An isoleucine sat at the centre of this site on the rubrerythrin diiron-binding domain-containing protein, ringed by hydrophobic side chains from a 63-residue minibinder. All structures and binding changes described here were computed, and none was checked by experiment.

Target sequence: MSVSQPVASDHQLARLLQIGMVLEEVVEARAHQHYRSVSADLDTEIEALLEHAAEESADHRDRLAALIDDLDAERIPFEQIAPLVADHYDRDRDTDGVLYDQLCNEETAYKFYDDLIAAIEASSATFGIDREQLVATLSAIREEEADGAEEVTRLMEARE

Starting binder: MRFFDKIGGSFLELLFDMDEDEIDDFDLNPYERRNFKLFYRIFKAIALLDNEDFAEFFFRRRR

Co-folded model of the target and the binder:
């Protein structure tokens, strides 16, 4: 059984939430790029999936930002982070490659939030946010990622 | 099978001492590998830009 290190302070928690914010920002950008790059065969259902994924990632980023604002910690400015996190979009993907990439994005986010929740629950620290509220918010986001992964899987299976 | 089943363990515990090239040792398809490397880069960027408190306190290994 894998056990996460406990989150021990508002500072550590803020940094982990910032990791989530950056992940969500990159995933949102990828969803927009997938939408623009898929050629004439994009059907309405896949288009709607990509549009929803981008909106959901932006919403998750906003919810994470709100959590950080309640902590006794300052954010690292995004302009310092961005040059270190290079993301190269492969514009030669077909529709199946777009769906696979989106599935991996959803599953990566799920794993991150699941691990973060475990690290918070392993902690005895007192945070600037109510622990129940913190876990509930992150759990809701985690389940939204799971729902997204299931929807992508459903579309992939429908095309087979 | 989800790609997390191939990795095992917590991202938060595994990444501090890992070299990015060690990600290539996992049996991952190109989409999975790209995403793992993305998360690795985000984690390392935050750890690098924070003073030593985040990495030392959370992972206890820099001496």
């Amino acid at each position: 059984m894998s056990v996460s290190q406990p989150v021990a302070s508002d500072h550590q928690l803020a940094r982990l939430l910032q990791i989530g914010m950056v992940l969500e920002e990159v995933v949102e950008a990828r969803a927009h790029q997938h939408y623009r790059s898929v050629s004439a065969d994009l059907d309405t259902e896949i288009e709607a999936l990509l549009e929803h994924a981008a909106e959901e990632s932006a919403d998750h980023r906003d919810r994470l930002a709100a959590l950080i604002d309640d902590l006794d910690a300052e954010r690292i400015p995004f302009e310092q982070i961005a040059p270190l996190v290079a993301d190269h979009y492969d514009r030669d993907r077909d529709t199946d490659g777009v769906l696979y990439d989106q599935l991996c994005n959803e599953e990566t986010a799920y794993k991150f939030y699941d691990d973060l929740i475990a690290a918070i629950e392993a902690s005895s620290a007192t945070f600037g946010i109510d622990r129940e509220q913190l876990v509930a918010t992150l759990s809701a986001i985690r389940e939204e990622e799971a729902d997204g992964a299931e929807e992508v899987t459903r579309l992939m299976e429908a095309r087979e | 099978m989800r790609f997390f089943d191939k990795i095992g363990g917590s991202f938060l515990e595994l990444l501090f001492d890992m070299d990015e090239d060690e990600i290539d040792d996992f049996d991952l398809n190109p989409y999975e590998r790209r995403n793992f490397k993305l998360f690795y880069r985000i984690f390392k960027a935050i750890a690098l830009l924070d003073n030593e408190d985040f990495a030392e306190f959370f992972f206890r290994r820099r001496r």

That residue, the target's Ile19, met binder residues Phe39, Ile42, Phe43 and Ile46 in helix 4 and Phe54 in helix 5. The binder's N-terminal region lay along the target helix bearing Glu107, Lys111 and Asp115. Every swap was made in the binder, and each variant was compared with the working design, the best one so far.

## Variant 1: N35T

Binder Asn35, in helix 4, hydrogen-bonded to the target's Arg30 and Asn105 and touched Cys104. With threonine there, predicted binding was about the same, and the swap was not kept. Thr35 lost the hydrogen bonds but lay against target Cys104 and Thr108, perhaps an even trade.

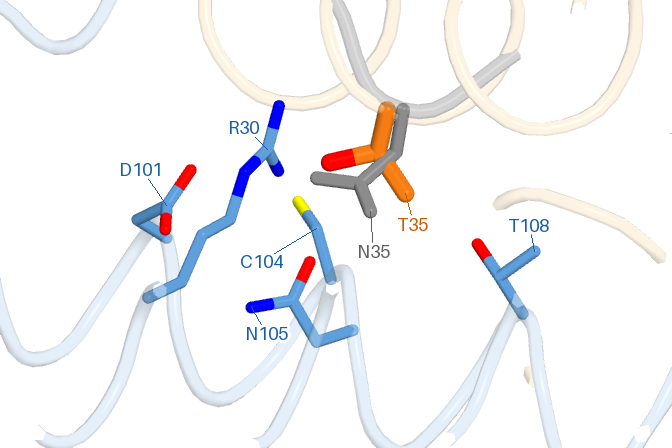
N35T, with the old side chain gray, the new one orange, and target Arg30, Cys104, Asn105 and Thr108 blue. Each close-up shows one of several predicted models, with close polar atoms joined by dashes; a bond that most other predictions lack is treated as absent in the text.

## Variant 2: R2D, N35Y, I42L

Alongside Asn35, this variant changed binder Arg2, which touched target Glu107, and Ile42, nestled among target Ile19, Val22, Leu23 and Val85. It came out behind in the prediction. Asp2 only grazed Glu107, Tyr35 kept a hydrogen bond to target Arg30, and Leu42 lost Leu23. Charge repulsion or a poorer hydrophobic fit could have contributed, but no swap was isolated.

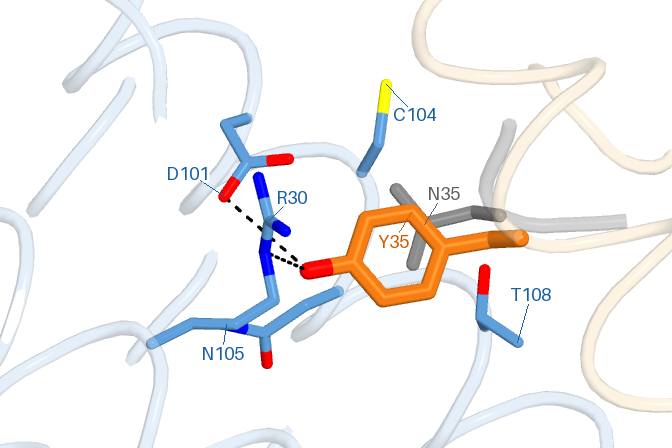
N35Y beside target Arg30, Asp101, Cys104, Asn105 and Thr108.

## Variant 3: R2V, E32Y, I42Y

Binder Arg2 and Ile42 changed again, together with Glu32, which brushed target Cys104 from helix 4. The combination was predicted to weaken binding. Tyr32 gained a hydrogen bond to target Glu107, but Val2 made no lasting contact, and Tyr42 exchanged target Ile19 and Leu23 for Ile81. The ring may have been too bulky for that hollow, although the other swaps could share the blame.

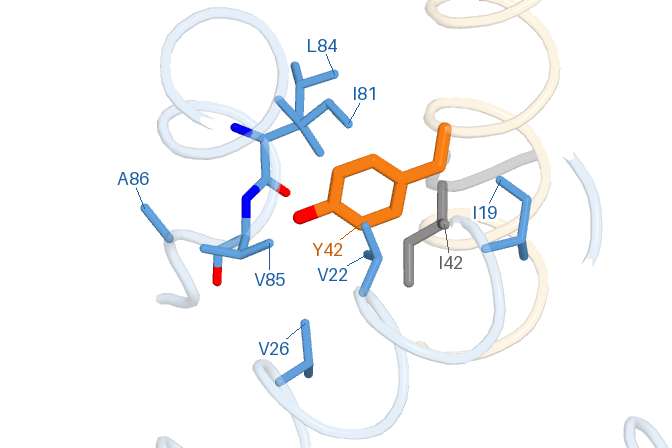
I42Y among target Ile19, Val22, Ile81 and Val85.

## Variant 4: D50Q

Asp50, in a binder loop, formed a salt bridge with target Arg15 and a hydrogen bond with His11. Glutamine was predicted to impair binding. It still touched Arg15 but made neither polar interaction, suggesting that the negative charge mattered here.

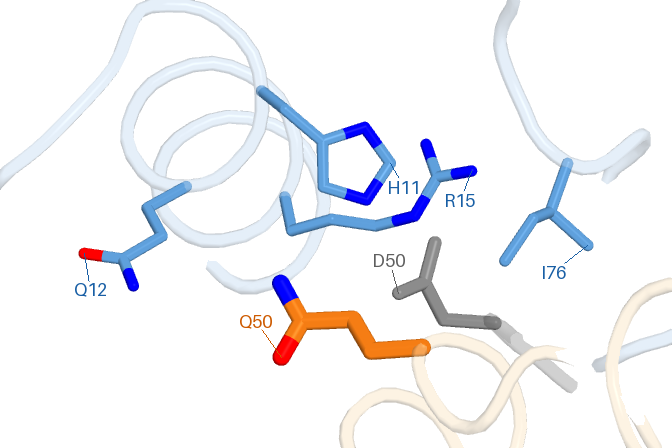
D50Q near target His11, Gln12 and Arg15.

## Variant 5: S10V

Binder loop residue Ser10 had only faint contact with target Ser2, Ser4, Lys111 and Asp115. The variant scored level with the working design, still the starting sequence. Valine leaned on target Ser2 and Val3, where a possibly mobile chain end offered little to gain.

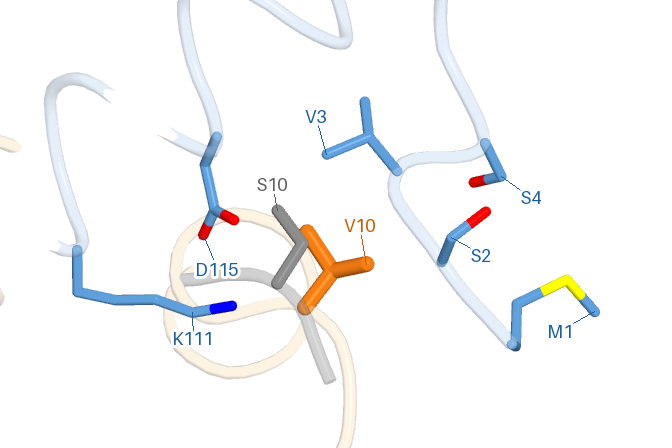
S10V with target Ser2, Val3, Ser4, Lys111 and Asp115.

## Variant 6: F11W

In binder helix 2, Phe11 rested on target Lys111 and made a backbone hydrogen bond to Asp115. Tryptophan was predicted to strengthen binding, and this variant became the working design. Trp11 kept those interactions and also reached target Thr108. Its larger ring probably covered more of the helix surface beside the nonpolar stem of the lysine.

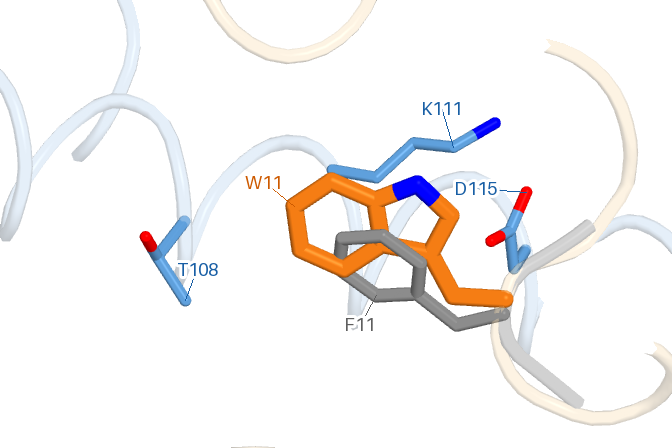
F11W beside target Thr108, Lys111 and Asp115.

## Variant 7: L12Y, F39Y, F57L

In the working design, binder Leu12 touched target Leu16, Phe112 and Asp115; Phe39 met target Thr108 and Phe112; and Phe57 covered target Gln5 to Val7 and Gln12. The swaps together came out behind in the prediction. Both tyrosines lost Phe112, although Tyr39 hydrogen-bonded to target Asn105, and Leu57 retained only Gln12. Hydroxyls may have suited the greasy patch poorly, but the smaller residue at 57 was another possible cause.

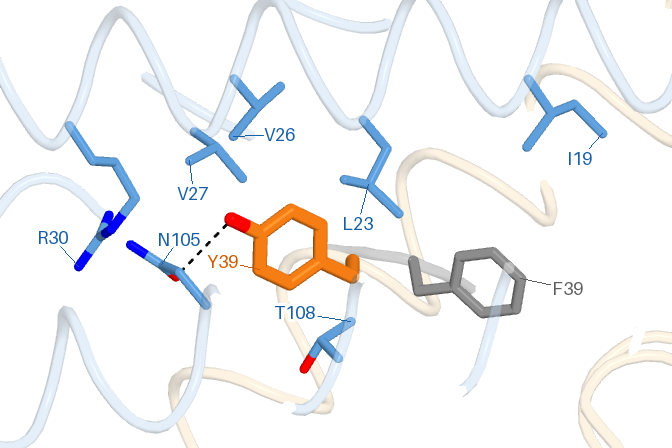
F39Y among target Leu23, Val26, Val27, Asn105 and Thr108.

## Variant 8: F3L

Phe3, in binder helix 1, lay against target Glu107. The leucine variant scored below the working design. Leu3 held Glu107 only through a backbone hydrogen bond, and neighbouring Phe4 lost target Tyr110, so the ring may have helped seat this helix.

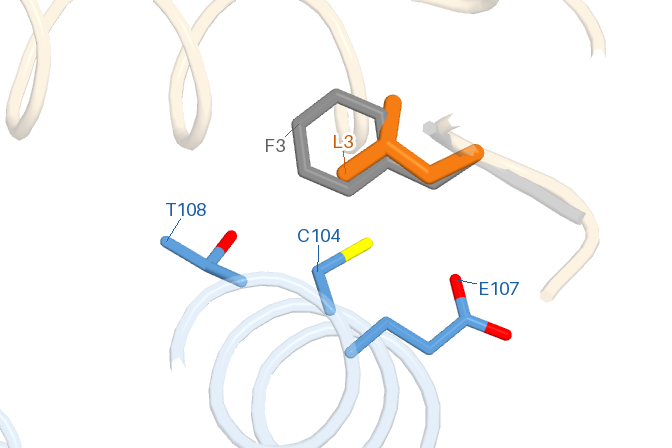
F3L near target Cys104, Glu107 and Thr108.

## Variant 9: L12V, N29L, R60L

Binder Leu12 reached from helix 2 to target Leu16, Phe112 and Asp115, loop residue Asn29 had no stable partner, and Arg60 in helix 5 touched target Gln5. Replacing them was predicted to impair binding. None of the new side chains stayed in contact with the target. Valine was plausibly too short to span the gap, though it was not tested alone.

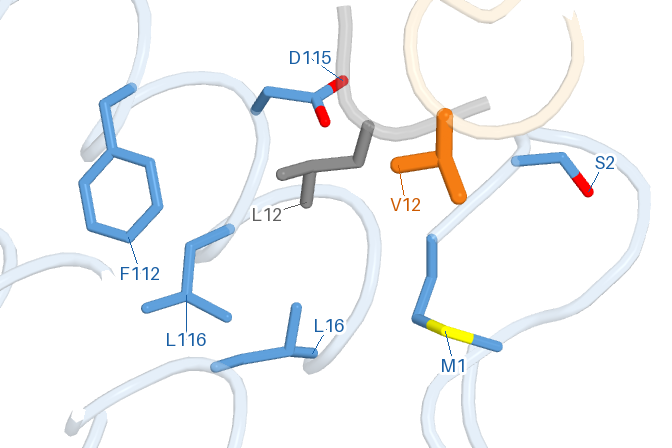
L12V with target Leu16, Phe112, Asp115 and Leu116.

## Variant 10: S10N

Binder Ser10 skimmed target Ser2, Val3, Lys111 and Asp115. Asparagine left the prediction essentially unchanged, and the working design stood. Asn10 hydrogen-bonded to the backbone of Asp115, while binder Trp11 lost target Thr108. A new hydrogen bond often gains little because it replaces one to water, which may have applied here.

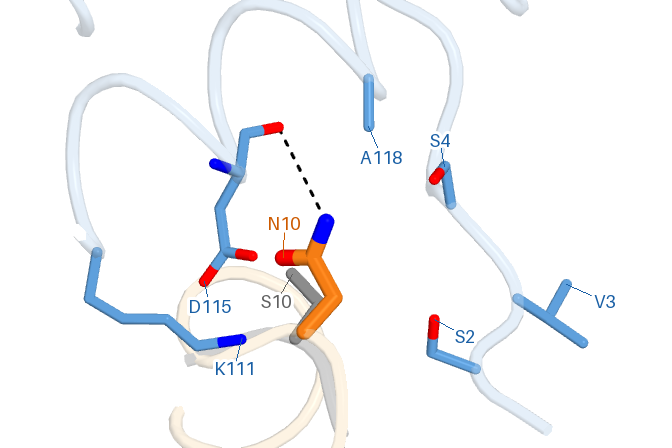
S10N near target Lys111, Asp115 and Ala118.

## Variant 11: S10N, N35A, D53E

Here the swap at Ser10 came with changes to binder Asn35, by now touching only target Cys104, and Asp53 in helix 5. Asp53 touched target His11 and hydrogen-bonded to Ser9 and, through its backbone, Gln12. The variant came out ahead in the prediction, and all three swaps entered the working design.

Asn10 again bonded to the target's Asp115 backbone, Ala35 kept Cys104, and Glu53 kept Ser9 and His11. Alanine and glutamate favor helices more than the residues they replaced, which may have helped. Since S10N alone was neutral, the gain seemed to need at least one of the other swaps.

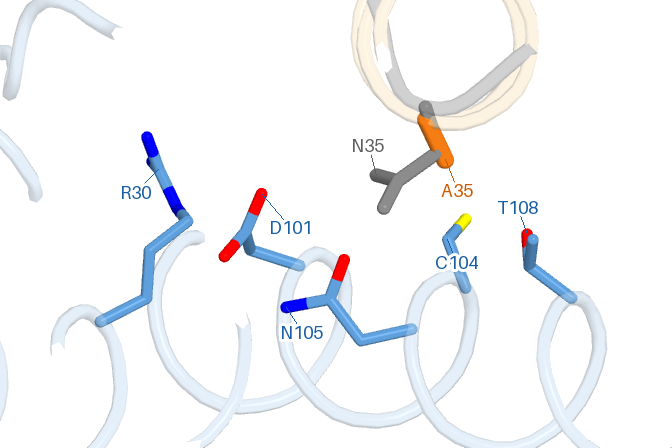
N35A beside target Arg30, Cys104, Asn105 and Thr108.

## Variant 12: L14D

Leu14, in binder helix 2, made no sustained contact with the target. The aspartate variant scored far below the working design. Asp14 had no target partner either, so direct contacts did not explain the drop. A charge may have disturbed the binder's own hydrophobic packing, consistent with Asn10 losing its bond to target Asp115.

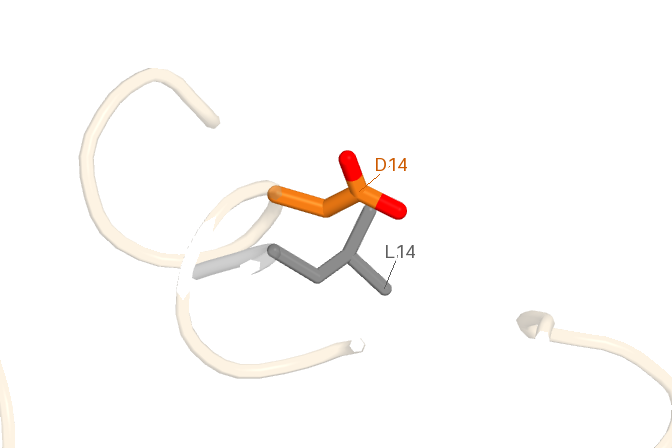
L14D, with no target residue near enough to draw.

## Variant 13: R2Q

Binder Arg2 rested against target Glu107. Glutamine in its place was predicted to weaken binding. The contact survived, leaving the loss of positive charge near the glutamate as a likely reason. The earlier variants that removed this arginine had also fallen behind.

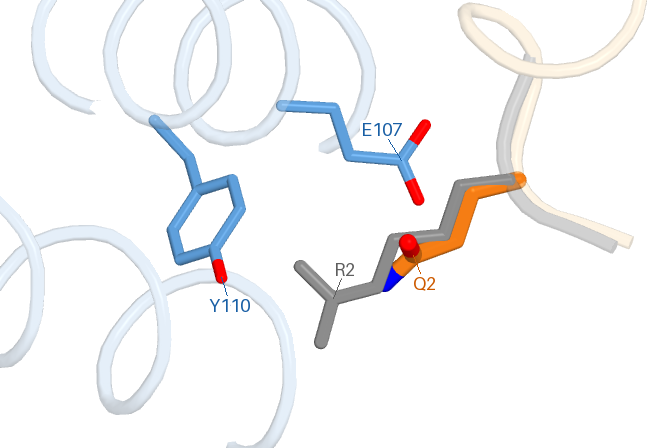
R2Q next to target Glu107 and Tyr110.

## Variant 14: F3L, F4Y, F43V

Binder Phe3 touched target Cys104 and Glu107, Phe4 lay across target Glu107, Tyr110 and Lys111, and Phe43 met target Ile19. Predicted binding held steady, and the swaps were not adopted. Tyr4 and Val43 kept the same partners, while Leu3 lost Cys104. Because F3L alone had scored lower, its companions or the altered working design may have offset the cost.

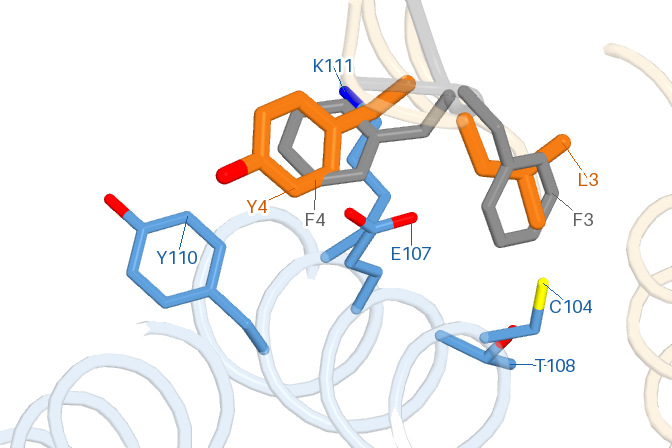
F4Y and F3L along target Cys104, Glu107, Tyr110 and Lys111.

## Variant 15: F39W

Binder Phe39 fitted between target Ile19, Thr108 and Phe112. Tryptophan came out behind in the prediction. It touched the same residues, but binder Arg2, Phe3 and Asn10 lost interactions with the target. The bigger ring may have nudged the N-terminal region out of place.

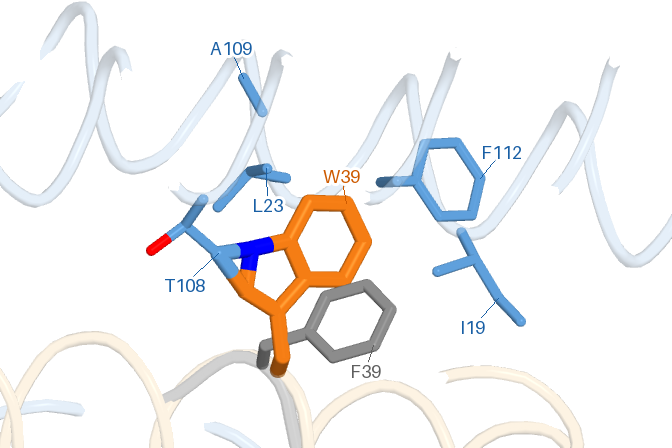
F39W among target Ile19, Leu23, Thr108 and Phe112.

## Variant 16: F4Y, D5E, D21S

Binder Phe4 contacted target Glu107, Tyr110 and Lys111, whereas Asp5 in helix 1 and Asp21 in helix 3 had no regular partners. The prediction showed no clear change, so the working design stayed. Tyr4 preserved the ring's contacts and the other positions remained unengaged, suggesting that the hydroxyl was tolerated.

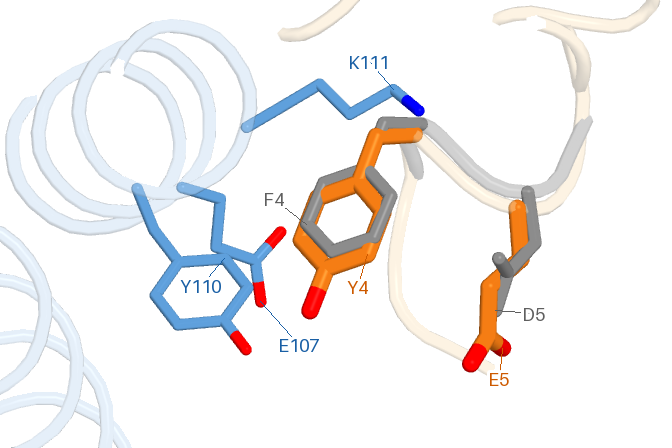
F4Y and D5E near target Glu107, Tyr110 and Lys111.

## The resulting design

The best design was variant 11, carrying S10N, F11W, N35A and D53E. Together these swaps were predicted to improve binding greatly over the start, with a confidently modelled interface.

Final binder: MRFFDKIGGNWLELLFDMDEDEIDDFDLNPYERRAFKLFYRIFKAIALLDNEEFAEFFFRRRR

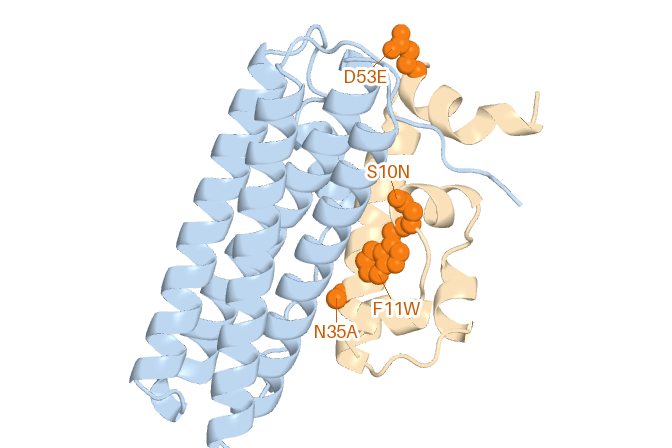
The final complex, with the target pale blue, the binder pale orange and the side chains changed from the start as orange spheres.

The predictions favored a hydrophobic centre, with binder Phe39, Ile42, Phe43 and Ile46 around target Ile19, and Leu12 reaching target Leu16 and Phe112. Size preferences were local: tryptophan helped at binder position 11 but hurt at 39. At the edges, the models preferred complementary charges, with binder Arg2 by target Glu107 and binder Asp50 by target Arg15. Phenylalanine was the safer choice at binder position 3, while 4 accepted tyrosine and 35 accepted small side chains.

The predictions argued against neutralizing those edge charges and, less certainly because the swaps came in groups, against tyrosine at binder positions 12, 39 or 42 or valine at 12. Most strongly, they favored keeping leucine over aspartate at position 14, even though that residue had no direct hold on the target.